# Fitting a nanobody to a helix and strand of glutaredoxin

This site on a bacterial glutaredoxin poses a mixed chemical problem. A helix presents acidic side chains and a histidine, while the neighboring strand offers backbone hydrogen bonds among both polar and nonpolar residues. A binder has to accommodate the charges, pair the polar groups it buries and cover the nonpolar surface without crowding it. All structures and binding effects described here are computed predictions, not measurements.

The target sequence is: MSTDATPQPIAVTLVHSPACHFCDDAEEALHELSAEYAIDVSVVYIDSPLGRTLVAVHRPAMNPLVLVDGAFFSSGRLPRKKLIKLLESRGARLATAGR

The starting nanobody (VHH) is: AVQLQASGGGFVQPGGSLRLSCAASGFTFSRYSMGWFRQAPGKEREFVSYIVYYRGRTYYEDSVKGRFTISRDNSKNTVYLQMNSLRAEDTATYYCAADRGIRRTVLEEYIEYWGQGTQVTVSS

Folding the sequences together gives this model.
């Protein structure tokens, strides 16, 4: 039995809409977190075919919609502390680069 | 309309160097991560290199690490691939790619825009 040890990053999807301060704030926060945690960030515009599908499936109350590994995580202002706790609980913290 | 115009390919001997350029238009270049893929005849297209749009973090396929360097110039809407110590197995069409995201593992399905490609031929 082979276990190949390249950790797969956690997939984060940000459904971004025009003129949306919370969307811009979320994108910046996710960028900062990507330096510390093994995450892949997709930015999907709400008016795109995929964006419309995700909104239809998850029916978020506010913008932005954020998914983690395809599952609903939040809508509206990104709850950064909650996201960090989730990432920590999954062991996603990157090894310290400072050595 | 979106364009990714790759150039700088050519014929080179093993051990030689080439610099590829990819000029972008039709989208906000500074909000896109950029990459290079390559495809040799009879093979599937494979990842080569990637540079994130924020703070410029870079990633390389293992066989090119230490030989290839990706860089970008947002003022010219251009991404570059400096290729040194070229080998015959580097022969391929090289495609510029644009991705609206931040990846640690870059898959073709993430790529939103593709360039037409530029040919690199390494032969003794």
């Amino acid at each position: 039995m082979s276990t190949d040890a390249t950790p797969q990053p956690i997939a984060v999807t940000l459904v971004h809409s025009p003129a949306c301060h919370f969307c811009d704030d979320a994108e910046e926060a996710l960028h900062e977190l990507s330096a510390e945690y093994a995450i892949d960030v997709s930015v999907v515009y709400i008016d795109s075919p995929l964006g419309r599908t995700l909104v239809a499936v998850h029916r978020p109350a506010m913008n932005p919609l954020v998914l983690v590994d395809g599952a609903f995580f939040s809508s509206g202002r990104l709850p950064r502390k909650k996201l960090i706790k989730l990432l920590e609980s999954r062991g996603a913290r990157l090894a310290t680069a400072g050595r | 309309a979106v364009q990714l115009q790759a150039s700088g390919g050519g014929f080179v001997q093993p051990g030689g160097s080439l610099r590829l350029s990819c000029a972008a238009s039709g989208f906000t270049f500074s909000r896109y991560s950029m990459g290079w893929f390559r495809q040799a005849p009879g093979k599937e297209r494979e990842f080569v290199s990637y540079i994130v749009y924020y703070r410029g973090r870079t990633y390389y396929e293992d066989s090119v690490k230490g030989r290839f360097t990706i860089s970008r110039d947002n003022s010219k809407n251009t991404v570059y691939l400096q290729m040194n110590s070229l080998r015959a197995e580097d022969t391929a069409t090289y495609y510029c790619a644009a991705d609206r995201g931040i990846r640690r593992t870059v898959l073709e399905e993430y790529i939103e825009y593709w360039g037409q490609g530029t040919q690199v031929t390494v032969s003794s």

Numbering runs sequentially along each chain, not by an antibody scheme.

In the starting model, the binder's CDR1 loop supplies R31, which forms a salt bridge with target E27. From CDR2, Y53 hydrogen-bonds to target E27, Y54 and R55 lie against target H31, and R57 hydrogen-bonds to target S34. CDR3 follows the target's strand with R100, I102, R103 and R104.

Each trial makes a replacement in the baseline, the best binder design so far.

## R103N

What happens when asparagine replaces R103 in CDR3? Predicted binding is greatly reduced. The arginine rests against target D40 and S42, hydrogen-bonding to S42 and the backbone of V41. The variant has no reliable pose, perhaps because a short, neutral amide cannot reach the same partners.

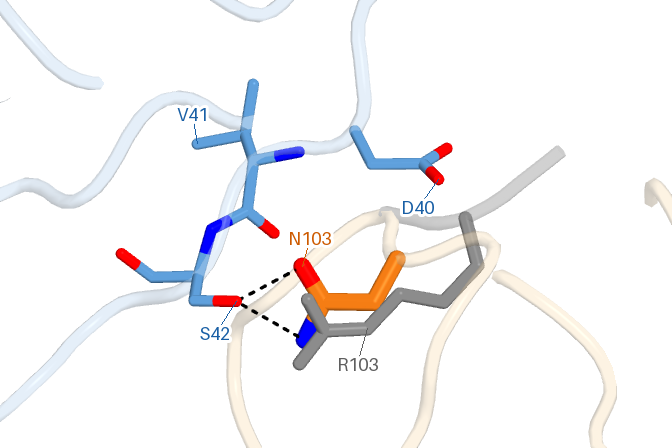
R103N is shown with the old side chain in gray, the new one in orange, and target D40, V41 and S42 in blue. Dashes in these pictures mark polar contacts in a single prediction; the text goes by what most predictions agree on, which may be fewer bonds.

## R100V

How does valine fare at CDR3 position 100? It is far inferior by the score. R100 forms a salt bridge with target E27, hydrogen-bonds to Y45, and meets V43 through packing and a backbone-to-backbone hydrogen bond. The variant cannot be placed with confidence, but valine's side chain offers neither charge nor hydrogen bonding.

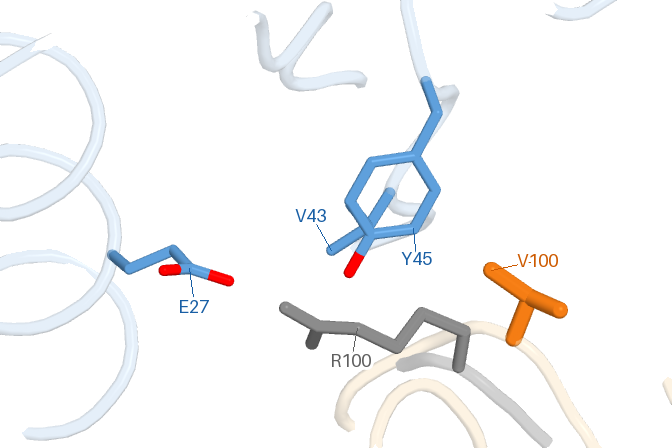
R100V is shown with target E27, V43 and Y45.

## R100Y

And what of tyrosine, a larger side chain with a hydroxyl? The predicted effect is strongly negative, and no dependable pose emerges. Size and hydrogen-bonding ability seem insufficient to replace arginine's flexible reach and its charge pairing with target E27.

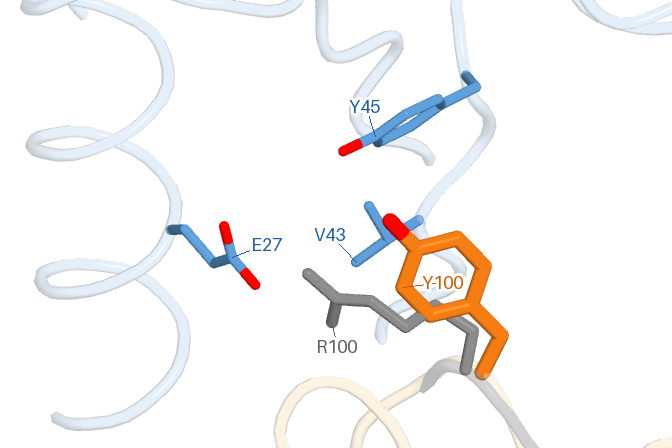
R100Y appears beside target E27, V43 and Y45.

## R104P

What does proline do at CDR3 position 104? The modelled interaction gets much weaker. R104 lies against target P9, A38 and L94, hydrogen-bonds to the backbone of S34, and uses its own backbone to bond with D40. The new pose is uncertain, but proline lacks both that reach and a backbone NH, and either loss could matter.

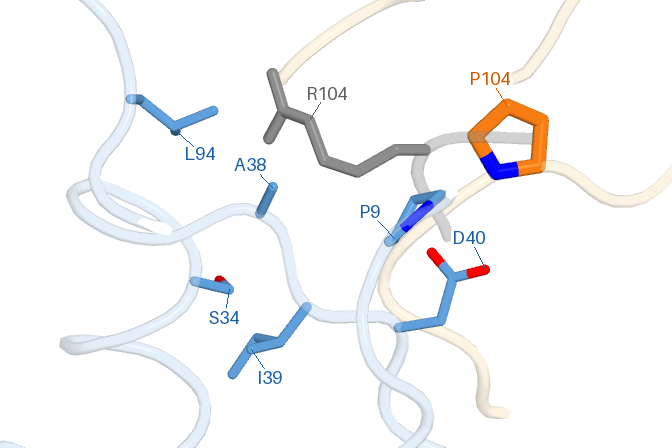
R104P is overlaid on the earlier pose, near target P9, S34, A38, D40 and L94.

## R103Y

How does an aromatic ring fare in place of R103? Predicted binding is sharply reduced, with no trustworthy placement of the binder. Tyrosine's rigid, neutral ring probably cannot reproduce arginine's hydrogen bonds to target V41 and S42 beside the acidic D40.

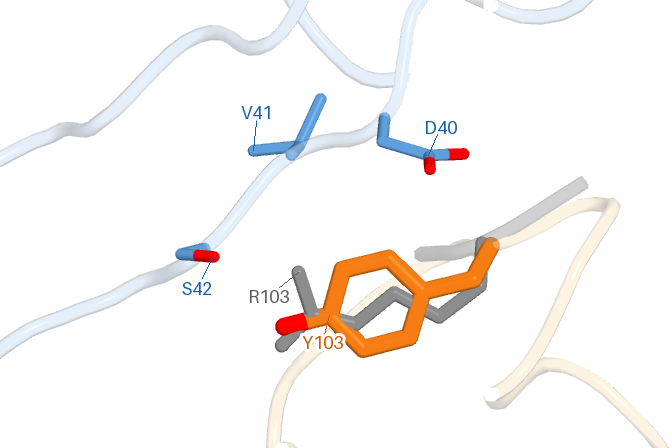
R103Y is laid onto the earlier pose beside target D40, V41 and S42.

## R104W

What if tryptophan faces the nonpolar neighbors of R104? The variant is far inferior by the score, and its pose is unresolved. Although target P9, A38 and L94 are hydrophobic, the position may need a slender, flexible chain with a polar tip.

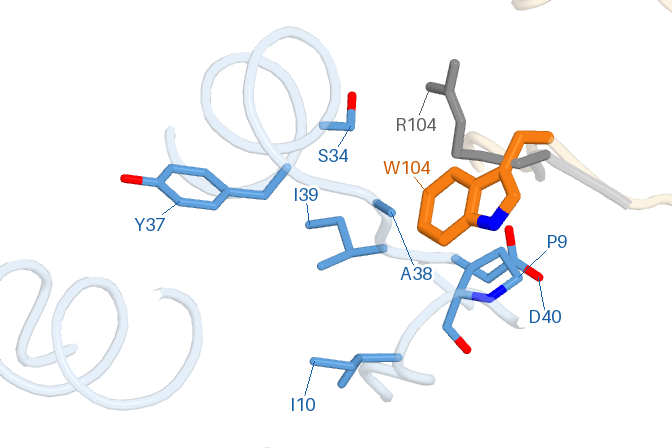
R104W is superimposed on the earlier pose, near target P9, S34, A38 and D40.

## Y54F

What follows from removing the hydroxyl of Y54 in CDR2? The predicted effect is negative. Y54 touches target H31 and bonds to it through the binder's backbone, whereas F54 lies against target E27 and E28. Elsewhere, binder R55 gains a salt bridge with target E28 and binder Y110 meets target D40, but binder R104 loses its backbone hydrogen bond to D40. The rearrangement apparently costs more than it returns.

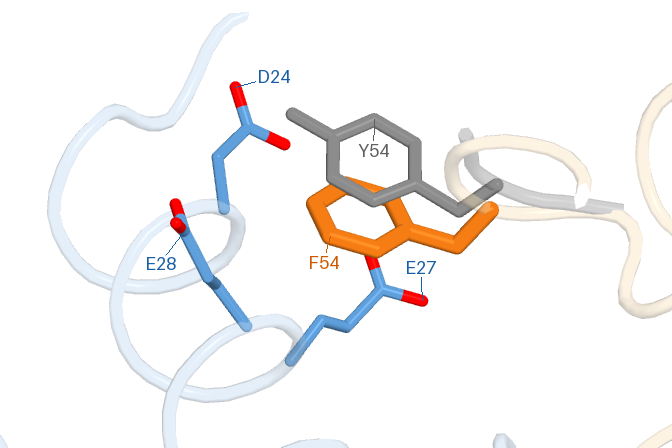
Y54F is shown with target D24, E27 and E28, the old binder laid onto the new pose.

## R55S

What happens when serine replaces R55 in CDR2? Predicted binding is improved. The arginine only rests against target H31, while serine keeps that contact and adds hydrogen bonds to it from both side chain and backbone. Binder Y54 also gains contact with target E27. A small polar residue may let the loop settle more snugly against the helix. R55S is carried forward in the baseline.

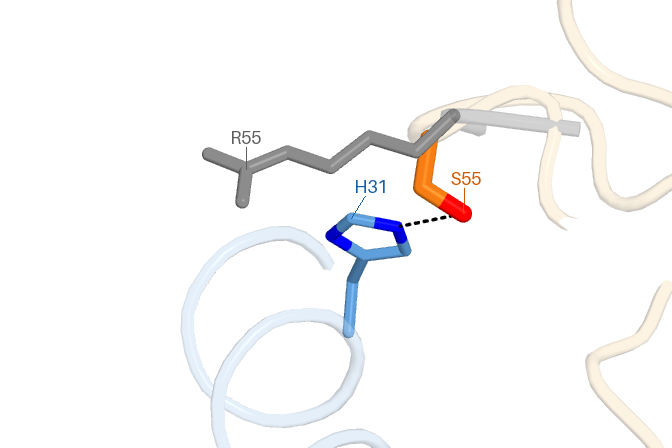
R55S is shown next to target H31.

## R103Y with S55 in place

Does tyrosine at 103 behave differently on this baseline? The predicted effect is again strongly negative, and the pose remains uncertain. The change in CDR2 does not appear to relieve the need for arginine's contacts with target D40, V41 and S42.

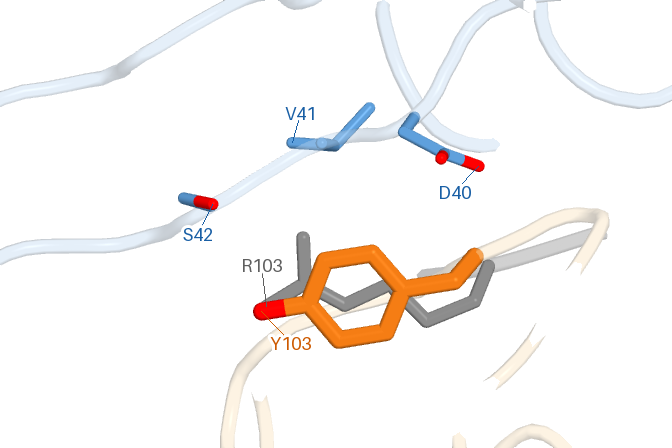
R103Y is overlaid on the earlier design's pose with target D40, V41 and S42.

## V52Y

What comes of enlarging V52 in CDR2 to tyrosine? The modelled interaction gets far weaker. Valine only grazes target H31, and tyrosine makes fuller contact with it. These contacts do not explain the loss.

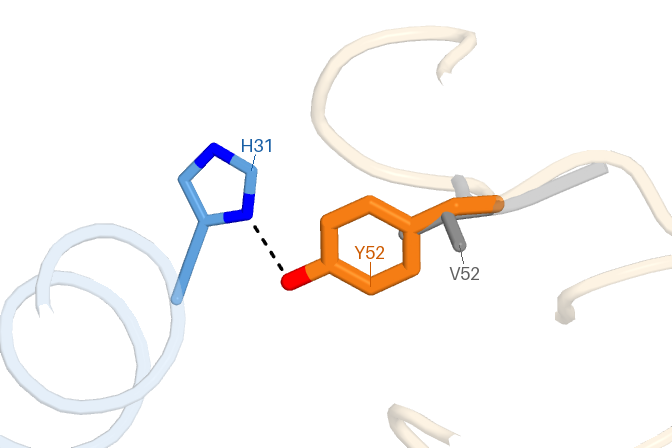
V52Y appears alongside target H31.

## R31N

How does asparagine fare in place of the binder's R31 in CDR1? Predicted binding is greatly reduced. In the current baseline, this arginine forms salt bridges with target D24 and E27. The variant has no reliable pose, plausibly because a neutral amide cannot balance this acidic patch.

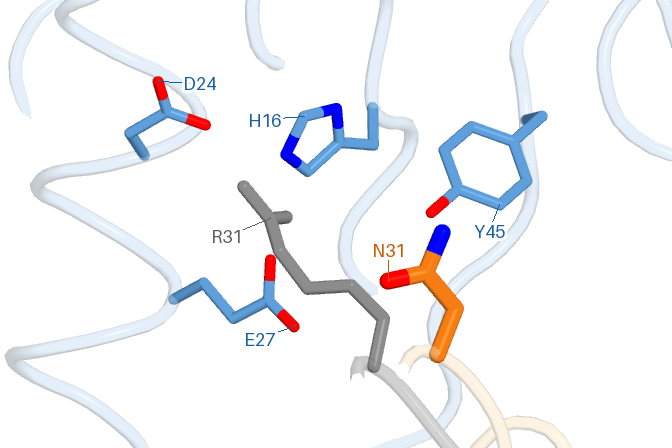
R31N is shown with target H16, D24, E27 and Y45.

## R100E

What does reversing the charge at binder position 100 do? The predicted effect is strongly negative, leaving no credible pose. Where arginine pairs with target E27, glutamate would bring like charges together. Repulsion may contribute, although the neutral replacements suggest that losing arginine is damaging enough.

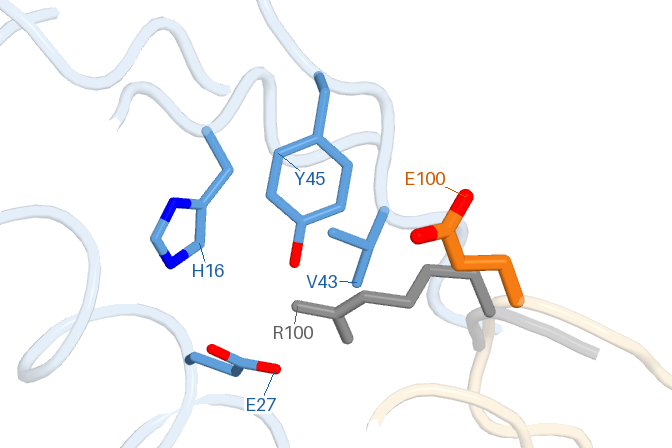
R100E is drawn with target H16, E27, V43 and Y45.

## R100N

How does a neutral amide fare there? It is far inferior by the score. N100 keeps the packing and backbone hydrogen bond with target V43, but the salt bridge to target E27 disappears, as does binder Y54's contact with E27. Holding the strand therefore seems insufficient without the charged link to the helix.

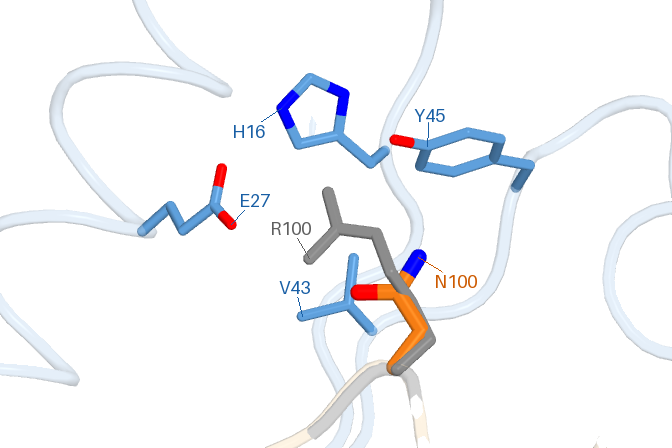
R100N appears among target H16, E27, V43 and Y45.

## G101M

What happens when G101 in CDR3 acquires a methionine side chain? The modelled interaction gets much weaker. Glycine only brushes target V41, S42 and V43, and the variant cannot be placed reliably. Contacts alone give no explanation, but the loop may need glycine's small size or backbone freedom.

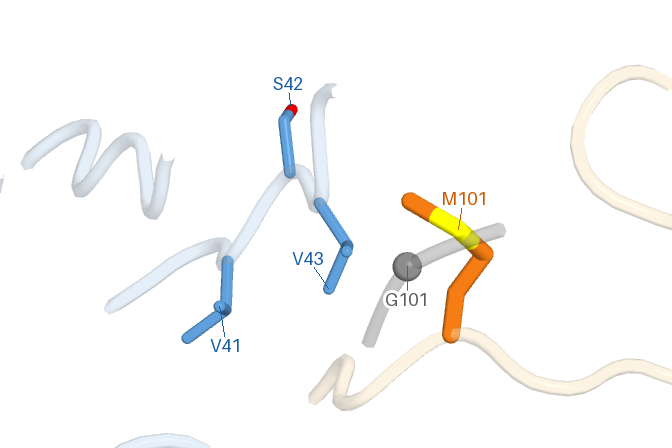
G101M is shown beside target V41, S42 and V43.

## R103V

How does valine, a residue common in strands, fare at binder position 103? Predicted binding is heavily reduced, with no dependable pose. Valine's side chain cannot hydrogen-bond to target V41 or S42. Like asparagine and tyrosine, it also removes a positive charge beside target D40, a possible shared cause.

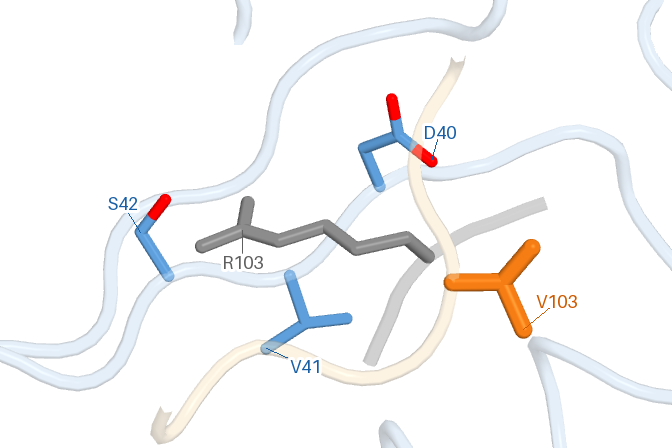
R103V is laid onto the earlier pose near target D40, V41 and S42.

## I102L

What follows from exchanging I102 in CDR3 for its isomer leucine? The predicted effect is strongly negative. Isoleucine sits against target H31 and V41 and pairs backbones with V41. The variant's pose is unresolved, but with size and hydrophobicity nearly unchanged, the different branching is a likely cause.

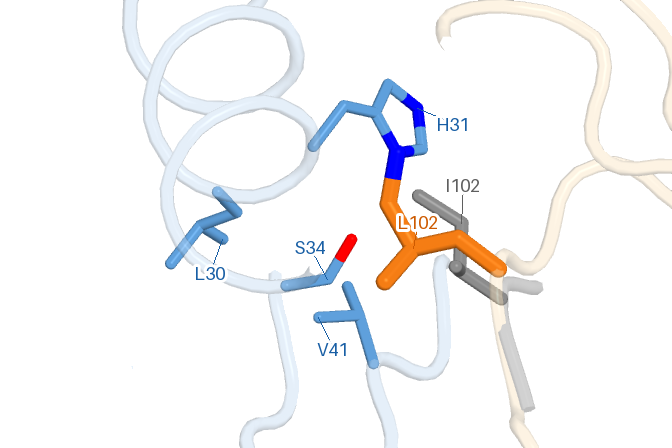
I102L is drawn with target L30, H31, S34 and V41.

## I102F

And how does phenylalanine fare at that position? The modelled interaction gets stronger. F102 preserves the contacts with target H31 and V41, including the backbone hydrogen bond, and also reaches target L30 and S34. Its flat ring probably fills the space between helix and strand better than either branched chain. I102F joins the baseline.

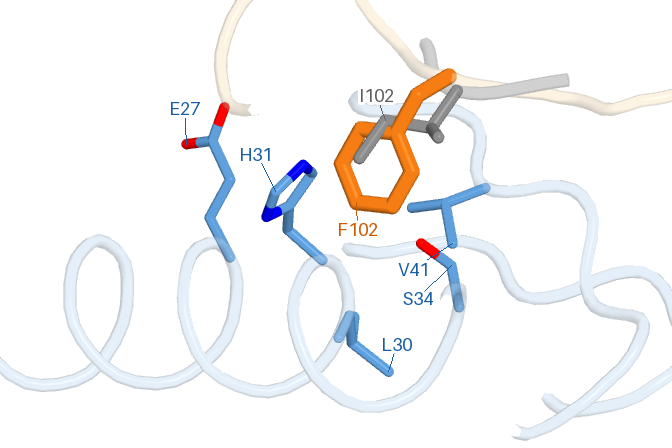
I102F is shown with target E27, L30, H31, S34 and V41.

## R55S+I102F

The best design overall carries R55S+I102F. It is far superior to the start by the score, and its interface is predicted with confidence.

Its sequence is: AVQLQASGGGFVQPGGSLRLSCAASGFTFSRYSMGWFRQAPGKEREFVSYIVYYSGRTYYEDSVKGRFTISRDNSKNTVYLQMNSLRAEDTATYYCAADRGFRRTVLEEYIEYWGQGTQVTVSS

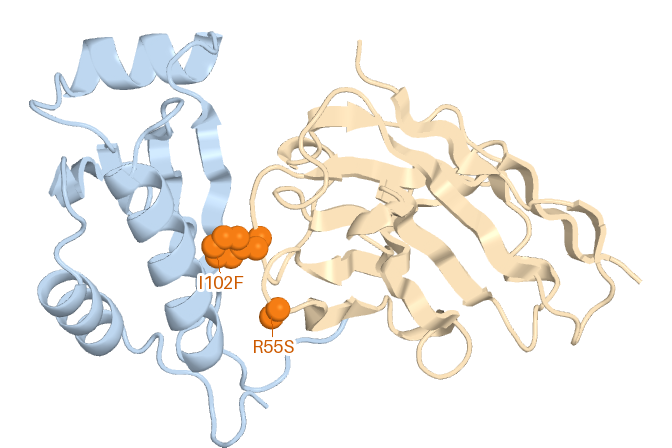
The whole complex shows the target in pale blue and the binder in pale orange, with the R55S+I102F side chains as orange spheres.

## What this target wants from a binder

The predictions favor a CDR3 that pairs with the target's strand, the backbones of binder positions 100 and 102 bonding to target V43 and V41. Around that pairing, they favor long, positive side chains: binder R31 at target D24 and E27, binder R100 at target E27 and Y45, and binder R103 along target D40 to S42. Binder R104 uses its length to cover target P9, A38 and L94.

Near target H31, shape appears decisive. The models prefer phenylalanine at binder position 102, a small hydrogen-bonding serine at 55, and tyrosine over phenylalanine at 54.

The predictions argue against giving up the binder's arginines at 31, 100, 103 and 104, adding bulk at V52 or G101, and treating leucine as interchangeable with isoleucine at 102.